Designing a minibinder against adenosylcobinamide kinase

The target is adenosylcobinamide kinase from Eubacteriales.

Target sequence: MNCELKNASHFITKGCLNLILIFGGAYSGKLSFVKEKFGILDEEVLTLDNIDNLEIDFSKKVINNFHMFTYKMSLENKDPLQYILENKDLFKEKIIISDDICQGIVPLKKEDRFWRENTGRCLQYISSNSKAIYRVFCGIPMVIKDDE

Starting binder: SREYVLKKARELLKRVRKYLKRVAKYFKENKNDLSEEMKDFLFDIMMILEDFANIFIYIIRELQ

Predicted starting complex, target first:
């Protein structure tokens, strides 16, 4: 089915990725919530916390710190949304955890504005293709979207 | 002093997180009974409290 036919049935196509998005402030308890809520084992989690190695391992169910992947892509003047679009099948059914781009020790450079824009575009796309979305405040999960 | 600022930042972080948890719990338990205006207000308060927590975390990291 090509893109134009998918546009005619976009509600079905949006459901094809079945992503789950968890976002919130740094150290808000997002990963702990995901592990408890979805029964996730430690070996199922990819945590992107080393700037020198921020490649996505698609054998993992949970991609934690997705905002760090978008940061690396932004520093390299690459488009992380394009990366998602090119790898849609690999992203299917993943649980994506990201910090809210407003938090932490984010520098006030042009690169950081680009990073925030890129992350925002990615999170908007992920949200539209998620069956559930949670925002976590101090360990308290708020349901933003739950398609059941 | 540096030590004084660290002490206050840690105290304020703990207090901000306490209030953030209380407001978030209240919001979650009562959102179906709240007006749209009150929901918008409380969500803004939660966002502001989280921003303060992030500022205090930043200060603690820079000074310790």
């Amino acid at each position: 089915m090509n893109c134009e036919l998918k546009n005619a049935s976009h509600f079905i196509t949006k459901g094809c990725l079945n992503l789950i998005l968890i976002f919130g402030g740094a150290y808000s308890g997002k990963l702990s919530f995901v592990k408890e809520k979805f029964g996730i084992l430690d070996e199922e989690v990819l945590t992107l916390d080393n700037i020198d190695n921020l490649e996505i391992d698609f054998s993992k169910k949970v991609i934690n710190n997705f905002h760090m992947f978008t940061y690396k892509m932004s520093l390299e003047n690459k488009d992380p949304l394009q990366y998602i679009l090119e790898n849609k099948d690999l992203f299917k059914e993943k649980i994506i955890i990201s910090d809210d781009i407003c938090q932490g020790i984010v520098p006030l450079k042009k690169e950081d504005r680009f990073w925030r824009e890129n992350t925002g575009r990615c999170l908007q796309y992920i949200s539209s293709n998620s069956k559930a979305i949670y925002r976590v405040f101090c360990g308290i999960p708020m349901v933003i979207k739950d398609d059941e | 002093s540096r030590e004084y600022v660290l002490k206050k930042a840690r105290e304020l972080l703990k207090r901000v997180r306490k209030y953030l948890k209380r407001v978030a719990k209240y919001f979650k338990e009562n959102k179906n009974d709240l007006s749209e205006e009150m929901k918008d207000f409380l969500f803004d308060i939660m966002m502001i409290l989280e921003d303060f927590a992030n500022i205090f975390i930043y200060i603690i990291r820079e000074l310790q």

Structures and changes in binding are all computed, by a model that assesses predicted interfaces, and none is measured.

1. What happens when the starting binder, our first template, takes L20I, K31R and N54M? The swaps are predicted to be tolerated, with no clear gain, so the template stays. The binder shifts, and its residue 20, on helix 1, leaves target F137 for I140 while keeping C138. R31 forms a new salt bridge with target D146, and M54, on helix 2, gives up a faint contact with target A26. Binder A24 also loses target I140, so gains and losses may cancel.

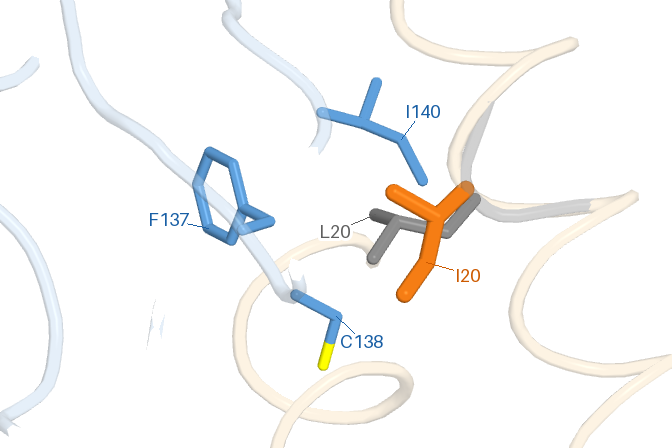
L20I near target F137, C138 and I140, with the old binder laid onto the new pose, the old side chain gray, the new one orange and target residues blue. The close-ups each come from a single predicted structure, whose polar contacts are dashed; the text counts only contacts that most of the models share.

2. How does the binder fare with K25L and K31L, both on helix 1? This mutant is more likely to bind, by the model, and becomes the template. Binder K25 only grazes target I140, whereas leucine packs against it, plausibly a better match for that nonpolar side chain. Residue 31 has no steady contact before or after, though its contribution cannot be separated out.

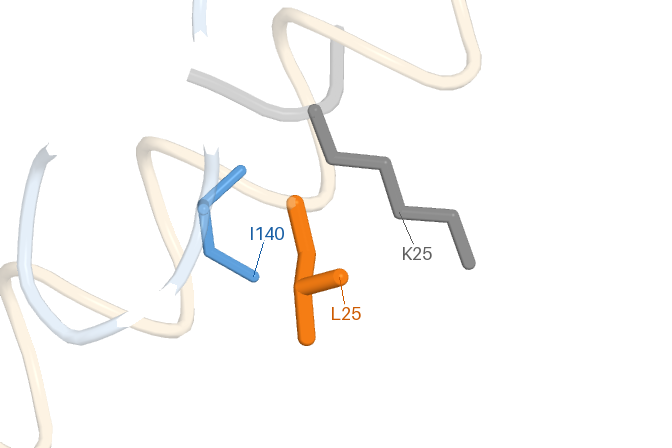
K25L beside target I140.

3. What do L20I and F43M do together? They are predicted to be damaging and are not kept. Binder I20 still meets target F137 and C138, and M43, on helix 2, rests on target F137 as the phenylalanine does in the template. Nearby, however, binder M46 loses target M142, which may leave this hydrophobic patch less well covered.

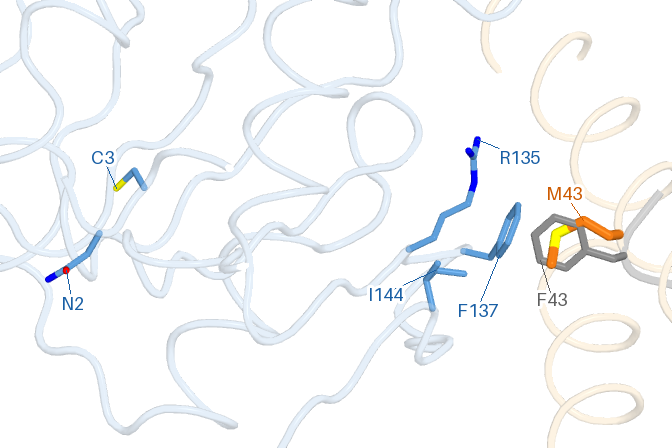
F43M with target R135, F137 and I144.

4. What comes of combining L20S, L25Y and E50D? The mutant is far less likely to bind, by the model, and has no reliable pose. In the template, L20 covers target F137 and C138, L25 meets target I140, and E50 forms a salt bridge with target R135 and a hydrogen bond to the target's G25 backbone. Serine offers little nonpolar surface, tyrosine is bulkier, and aspartate may be too short, so any could contribute.

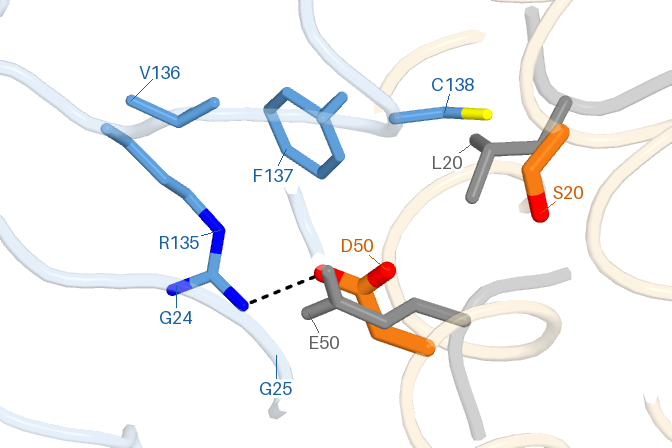
E50D and L20S with target G25, R135, F137 and C138.

5. How do L20V, I55L and I57Y compare with the template? The set is predicted to be damaging and is dropped. Binder V20 keeps target F137 and C138, while on helix 2, L55 keeps target I105. Y57 even packs against target A26 and Y27, which the isoleucine only brushes. These contacts do not explain the decline.

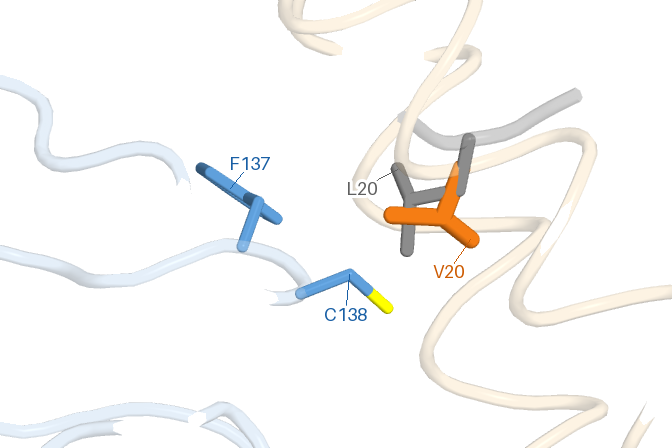
L20V beside target F137 and C138.

6. What if helix 2 takes E50L, D51Y and N54L? The model finds this mutant much less likely to bind and cannot place it with confidence. Leucine can make neither the salt bridge from binder E50 to target R135 nor its hydrogen bond to the target backbone, a plausible cause. The template's D51 and N54 only skim the target, near Q103 and V106 respectively, but larger or greasier replacements could matter too.

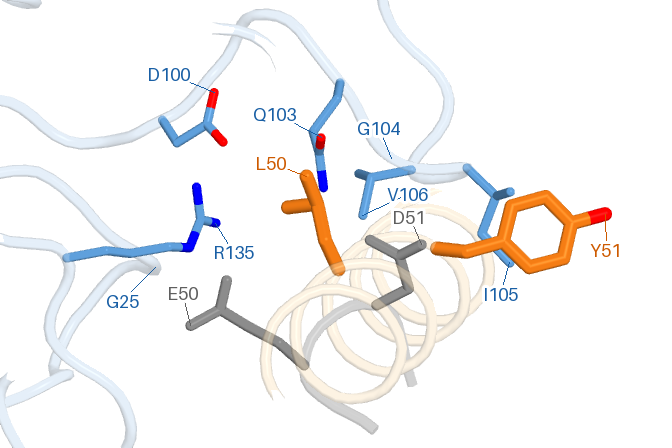
E50L and D51Y near target G25, Q103 and R135, with the mutant laid onto the template's pose.

7. Where do K21M, F27V and D51L leave the design? They are predicted to be damaging, and the pose becomes uncertain. On the template's helix 1, K21 lies against target C138 and F27 against target M142, while D51 sits at the fringe by target Q103 and G104. Trading an aromatic ring for a small valine may weaken the packing, though no swap is tested alone.

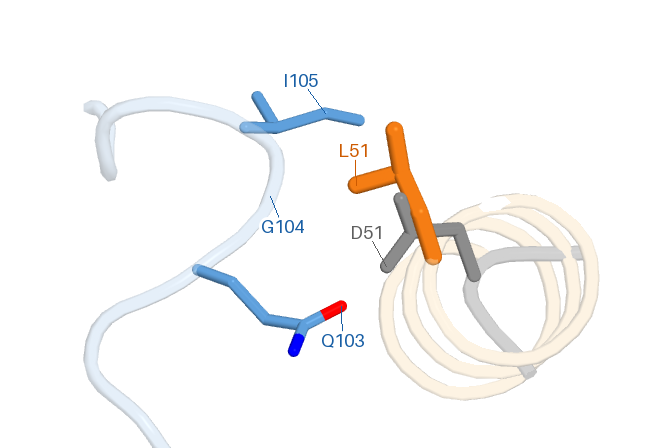
D51L near target Q103, G104 and I105.

8. What is the effect of L25D, K28Q and F43N? The trio is predicted to be severely damaging, leaving no dependable pose. The template's L25 and K28 both lean on target I140, and its F43 lies on target F137. Aspartate and asparagine put polar groups where hydrophobic side chains meet, which probably suits this surface poorly.

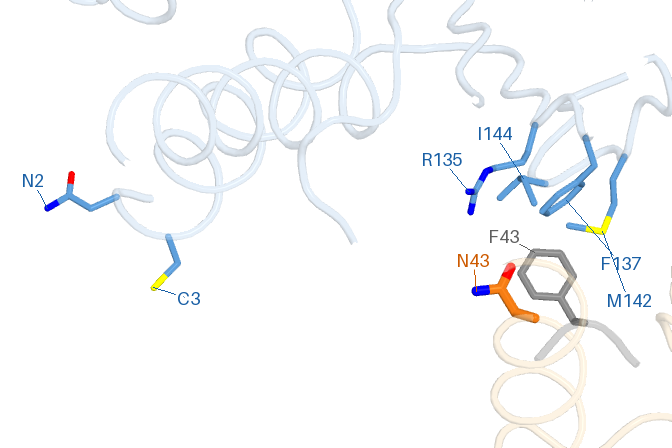
F43N with target R135, F137, M142 and I144.

9. How does a mutant with R17I, M46E and I55V perform? By the model, it is far less likely to bind, and no pose is convincing. The template's R17 hydrogen-bonds to the backbone of target Y27, which isoleucine's side chain cannot do. Binder M46 lies across target F137 and M142, where burying a glutamate could be costly, and I55V shortens the side chain facing target I105.

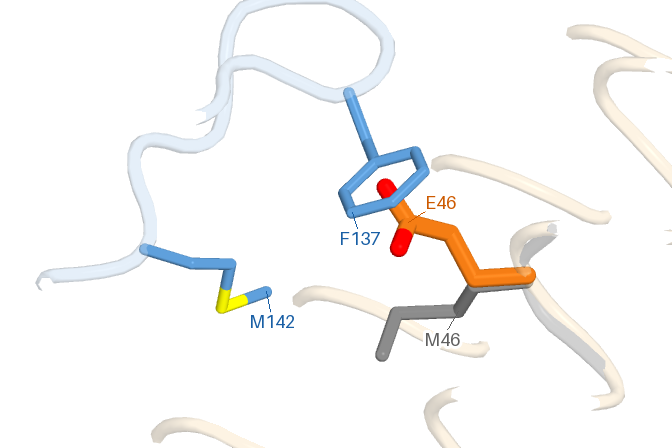
M46E near target F137 and M142, with the mutant laid onto the template's pose.

10. What follows from K21E, L25Y and D51E? These swaps are predicted to be very damaging, and the model settles on no trustworthy arrangement. K21E reverses a charge beside target C138, L25Y puts a large ring by target I140, and D51E lengthens an acid near target Q103. L25Y also appears in mutant 4, which makes it a suspect without proving the case.

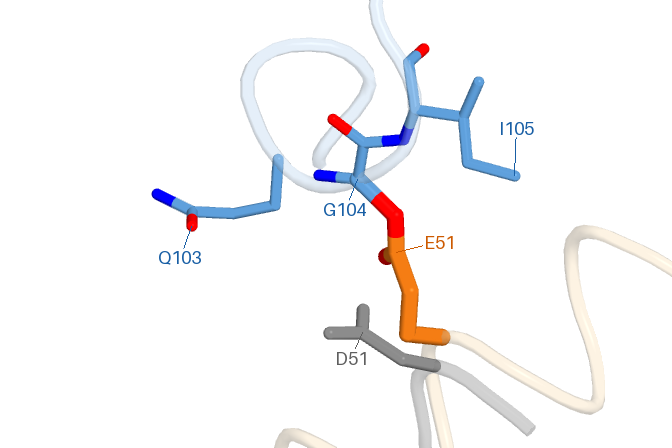
D51E near target Q103, G104 and I105.

11. What about F43L, M46W and D51T, all on helix 2? The result is much less likely to bind, by the model, and its position is unresolved. The template's F43 and M46 share target F137, with M46 also reaching target M142, while D51 is peripheral. Residues 43 and 46 stay hydrophobic, so shape may be the issue, with a rigid tryptophan replacing a pliable methionine.

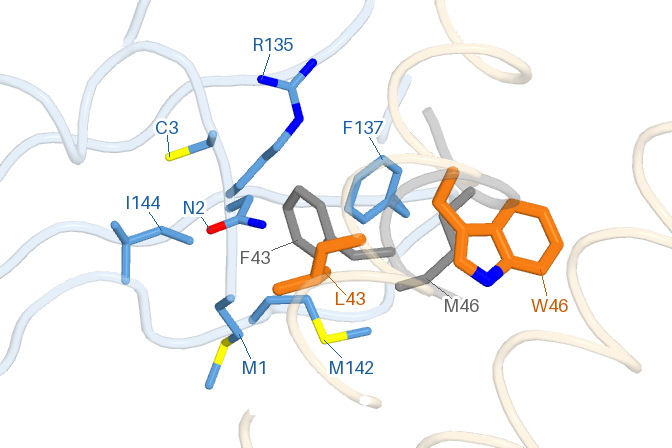
F43L and M46W near target F137, M142 and I144, with the mutant laid onto the template's pose.

12. How does L20I behave alongside E36K? The pair is predicted to be damaging and is set aside. Binder residue 20 keeps target F137 and C138, and residue 36, on helix 2, has no lasting contact in either form. Binder E50 stops packing against target G25, a small change that offers only a partial explanation.

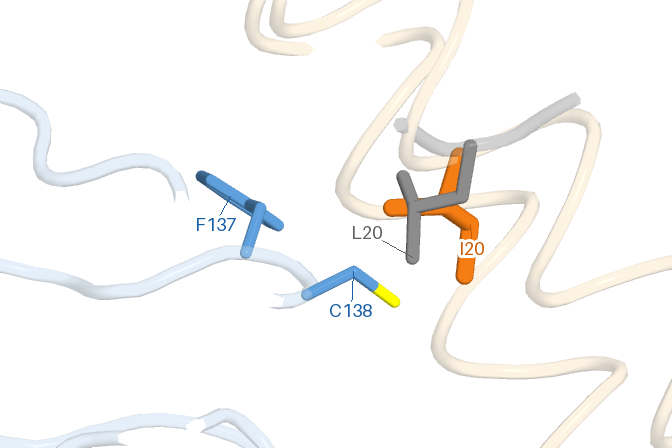
L20I beside target F137 and C138.

13. What do L20V, F27V and D51S bring? The mutant is less likely to bind, by the model, so the template stands. The valines retain their target partners, F137 and C138 for V20 and M142 for V27. Binder S51 and the backbone of M47 gain hydrogen bonds to target Q103, but binder E50 loses both its packing and its hydrogen bond at target G25. The new bonds apparently do not offset that loss or the smaller side chains.

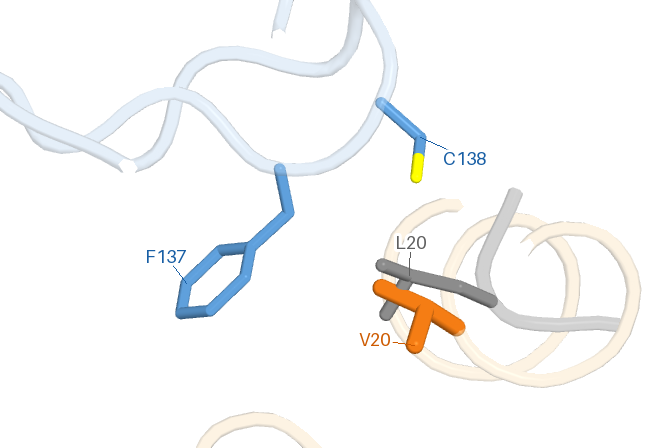
L20V next to target F137 and C138.

14. What happens with M47I and E50S on helix 2? They are predicted to be highly damaging, with no credible pose. The template's M47 and E50 both contact target R135 and F137. Serine is short and uncharged, so it cannot keep the salt bridge to R135. This fits the other mutants that replace binder E50, although the branched isoleucine may share the blame.

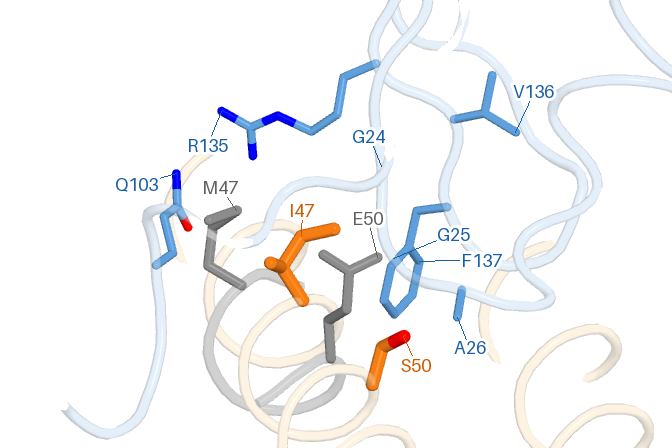
E50S and M47I with target G25, R135 and F137.

15. How do K21V, L25Y and I55V turn out? The model rates the mutant far less likely to bind and leaves its placement in doubt. The valines shorten side chains that meet target C138 and I105, and tyrosine again replaces the leucine on target I140. Every mutant containing L25Y has fared badly, but always with other swaps present.

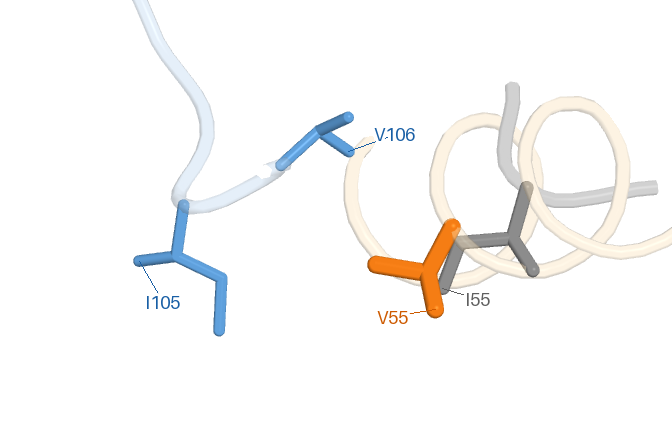
I55V beside target I105 and V106.

16. What results from L20I, K28G and F43M? The combination is predicted to be strongly advantageous and becomes the template. Glycine gives up the contact of binder K28 with target I140, and the pose shifts. Binder I20 moves from target F137 to I140, M43 from target F137 to R135 and M142, and A24 from target I140 to M142. Binder R17 now hydrogen-bonds to the target's C138 backbone. Only K28G separates this from mutant 3, so it makes the difference in this background, perhaps by letting helix 1 settle differently against the target strand.

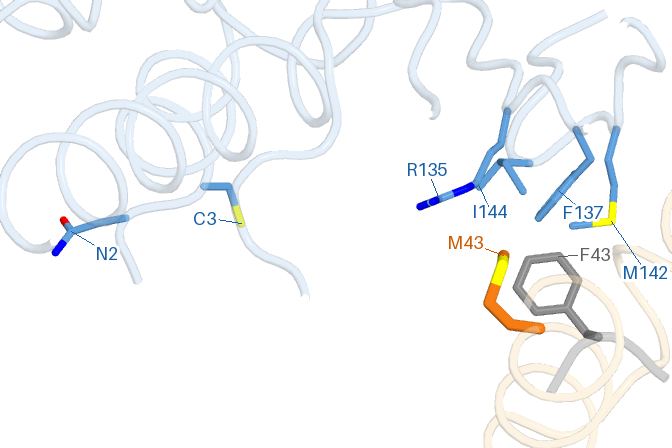
F43M among target R135, F137, M142 and I144.

17. What do I20M, M47E and N54L do to this template? The mutant is more likely to bind, by the model, and all three swaps carry forward. Binder M20 trades target C138 for F137 while keeping I140. Where M47 only brushes target R135, E47 packs against it and forms a salt bridge, and L54 turns a glancing contact with target C138 into real packing. Each looks helpful, but none is isolated.

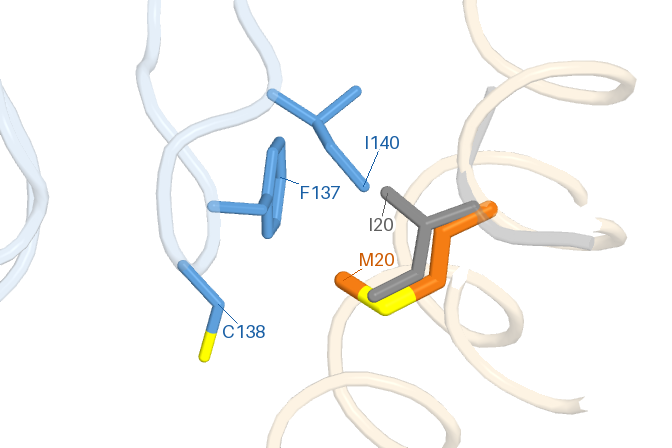
I20M with target F137, C138 and I140.

18. How does helix 1 respond to M20A and F27L? These swaps are predicted to be very damaging, and the pose is no longer dependable. The template's M20 spans target F137 and I140, while its F27 lies along target M142, V143 and I144. Both replacements remain nonpolar but are smaller, so they probably leave gaps.

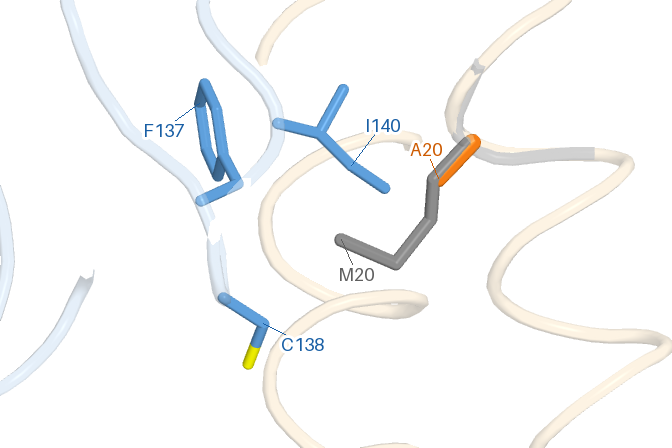
M20A near target F137, C138 and I140, with the mutant laid onto the template's pose.

19. What is the outcome of K21N, L31Q and M46F? The mutant is much less likely to bind, by the model, and yields no reliable pose. In the template, K21 rests on target I140, L31 now reaches target I144 and K145, and M46 covers target F137 and M142. The amides offer less nonpolar surface, and phenylalanine may fit less readily than methionine.

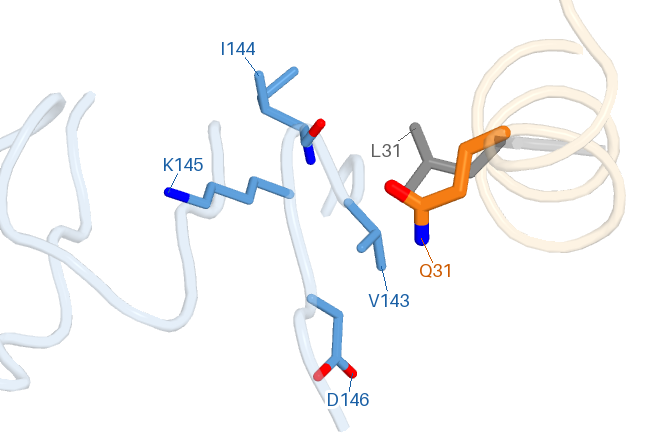
L31Q near target V143, I144, K145 and D146.

The best design is mutant 17, which carries L20M, K25L, K28G, K31L, F43M, M47E and N54L relative to the start. It has a confidently predicted interface and is far more likely to bind than the starting binder, by the model.

Final binder: SREYVLKKARELLKRVRKYMKRVALYFGENLNDLSEEMKDFLMDIMEILEDFALIFIYIIRELQ

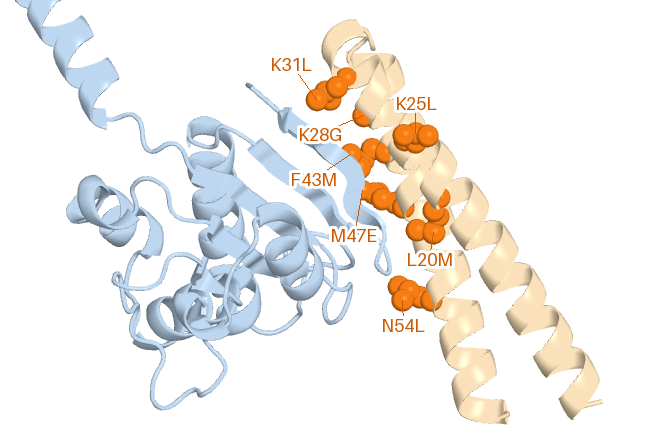
The whole final complex, with the target pale blue, the binder pale orange and side chains that differ from the start as orange spheres.

The predictions favor a binder that covers the target's largely hydrophobic strands from R135 to K145. On helix 1, that means methionine at 20 for target F137 and I140, the long side chain of K21 for I140, alanine at 24 for M142, an aromatic ring at 27 for M142 to I144, and leucine at 31 for I144 and K145. Glycine is favored over lysine at binder position 28, at least alongside L20I and F43M. On helix 2, flexible methionines at 43 and 46 cover target F137 and M142, and L54 meets target C138. Polar contacts complete the site: binder E47 pairs with target R135, while binder R17 and E50 hydrogen-bond to the target's C138 backbone.

The predictions argue against replacing binder E50 or M46, shrinking residues 20 or 27, putting tyrosine at 25, or placing polar side chains on the hydrophobic patch. These warnings come from combined swaps, so they are less certain for any single position.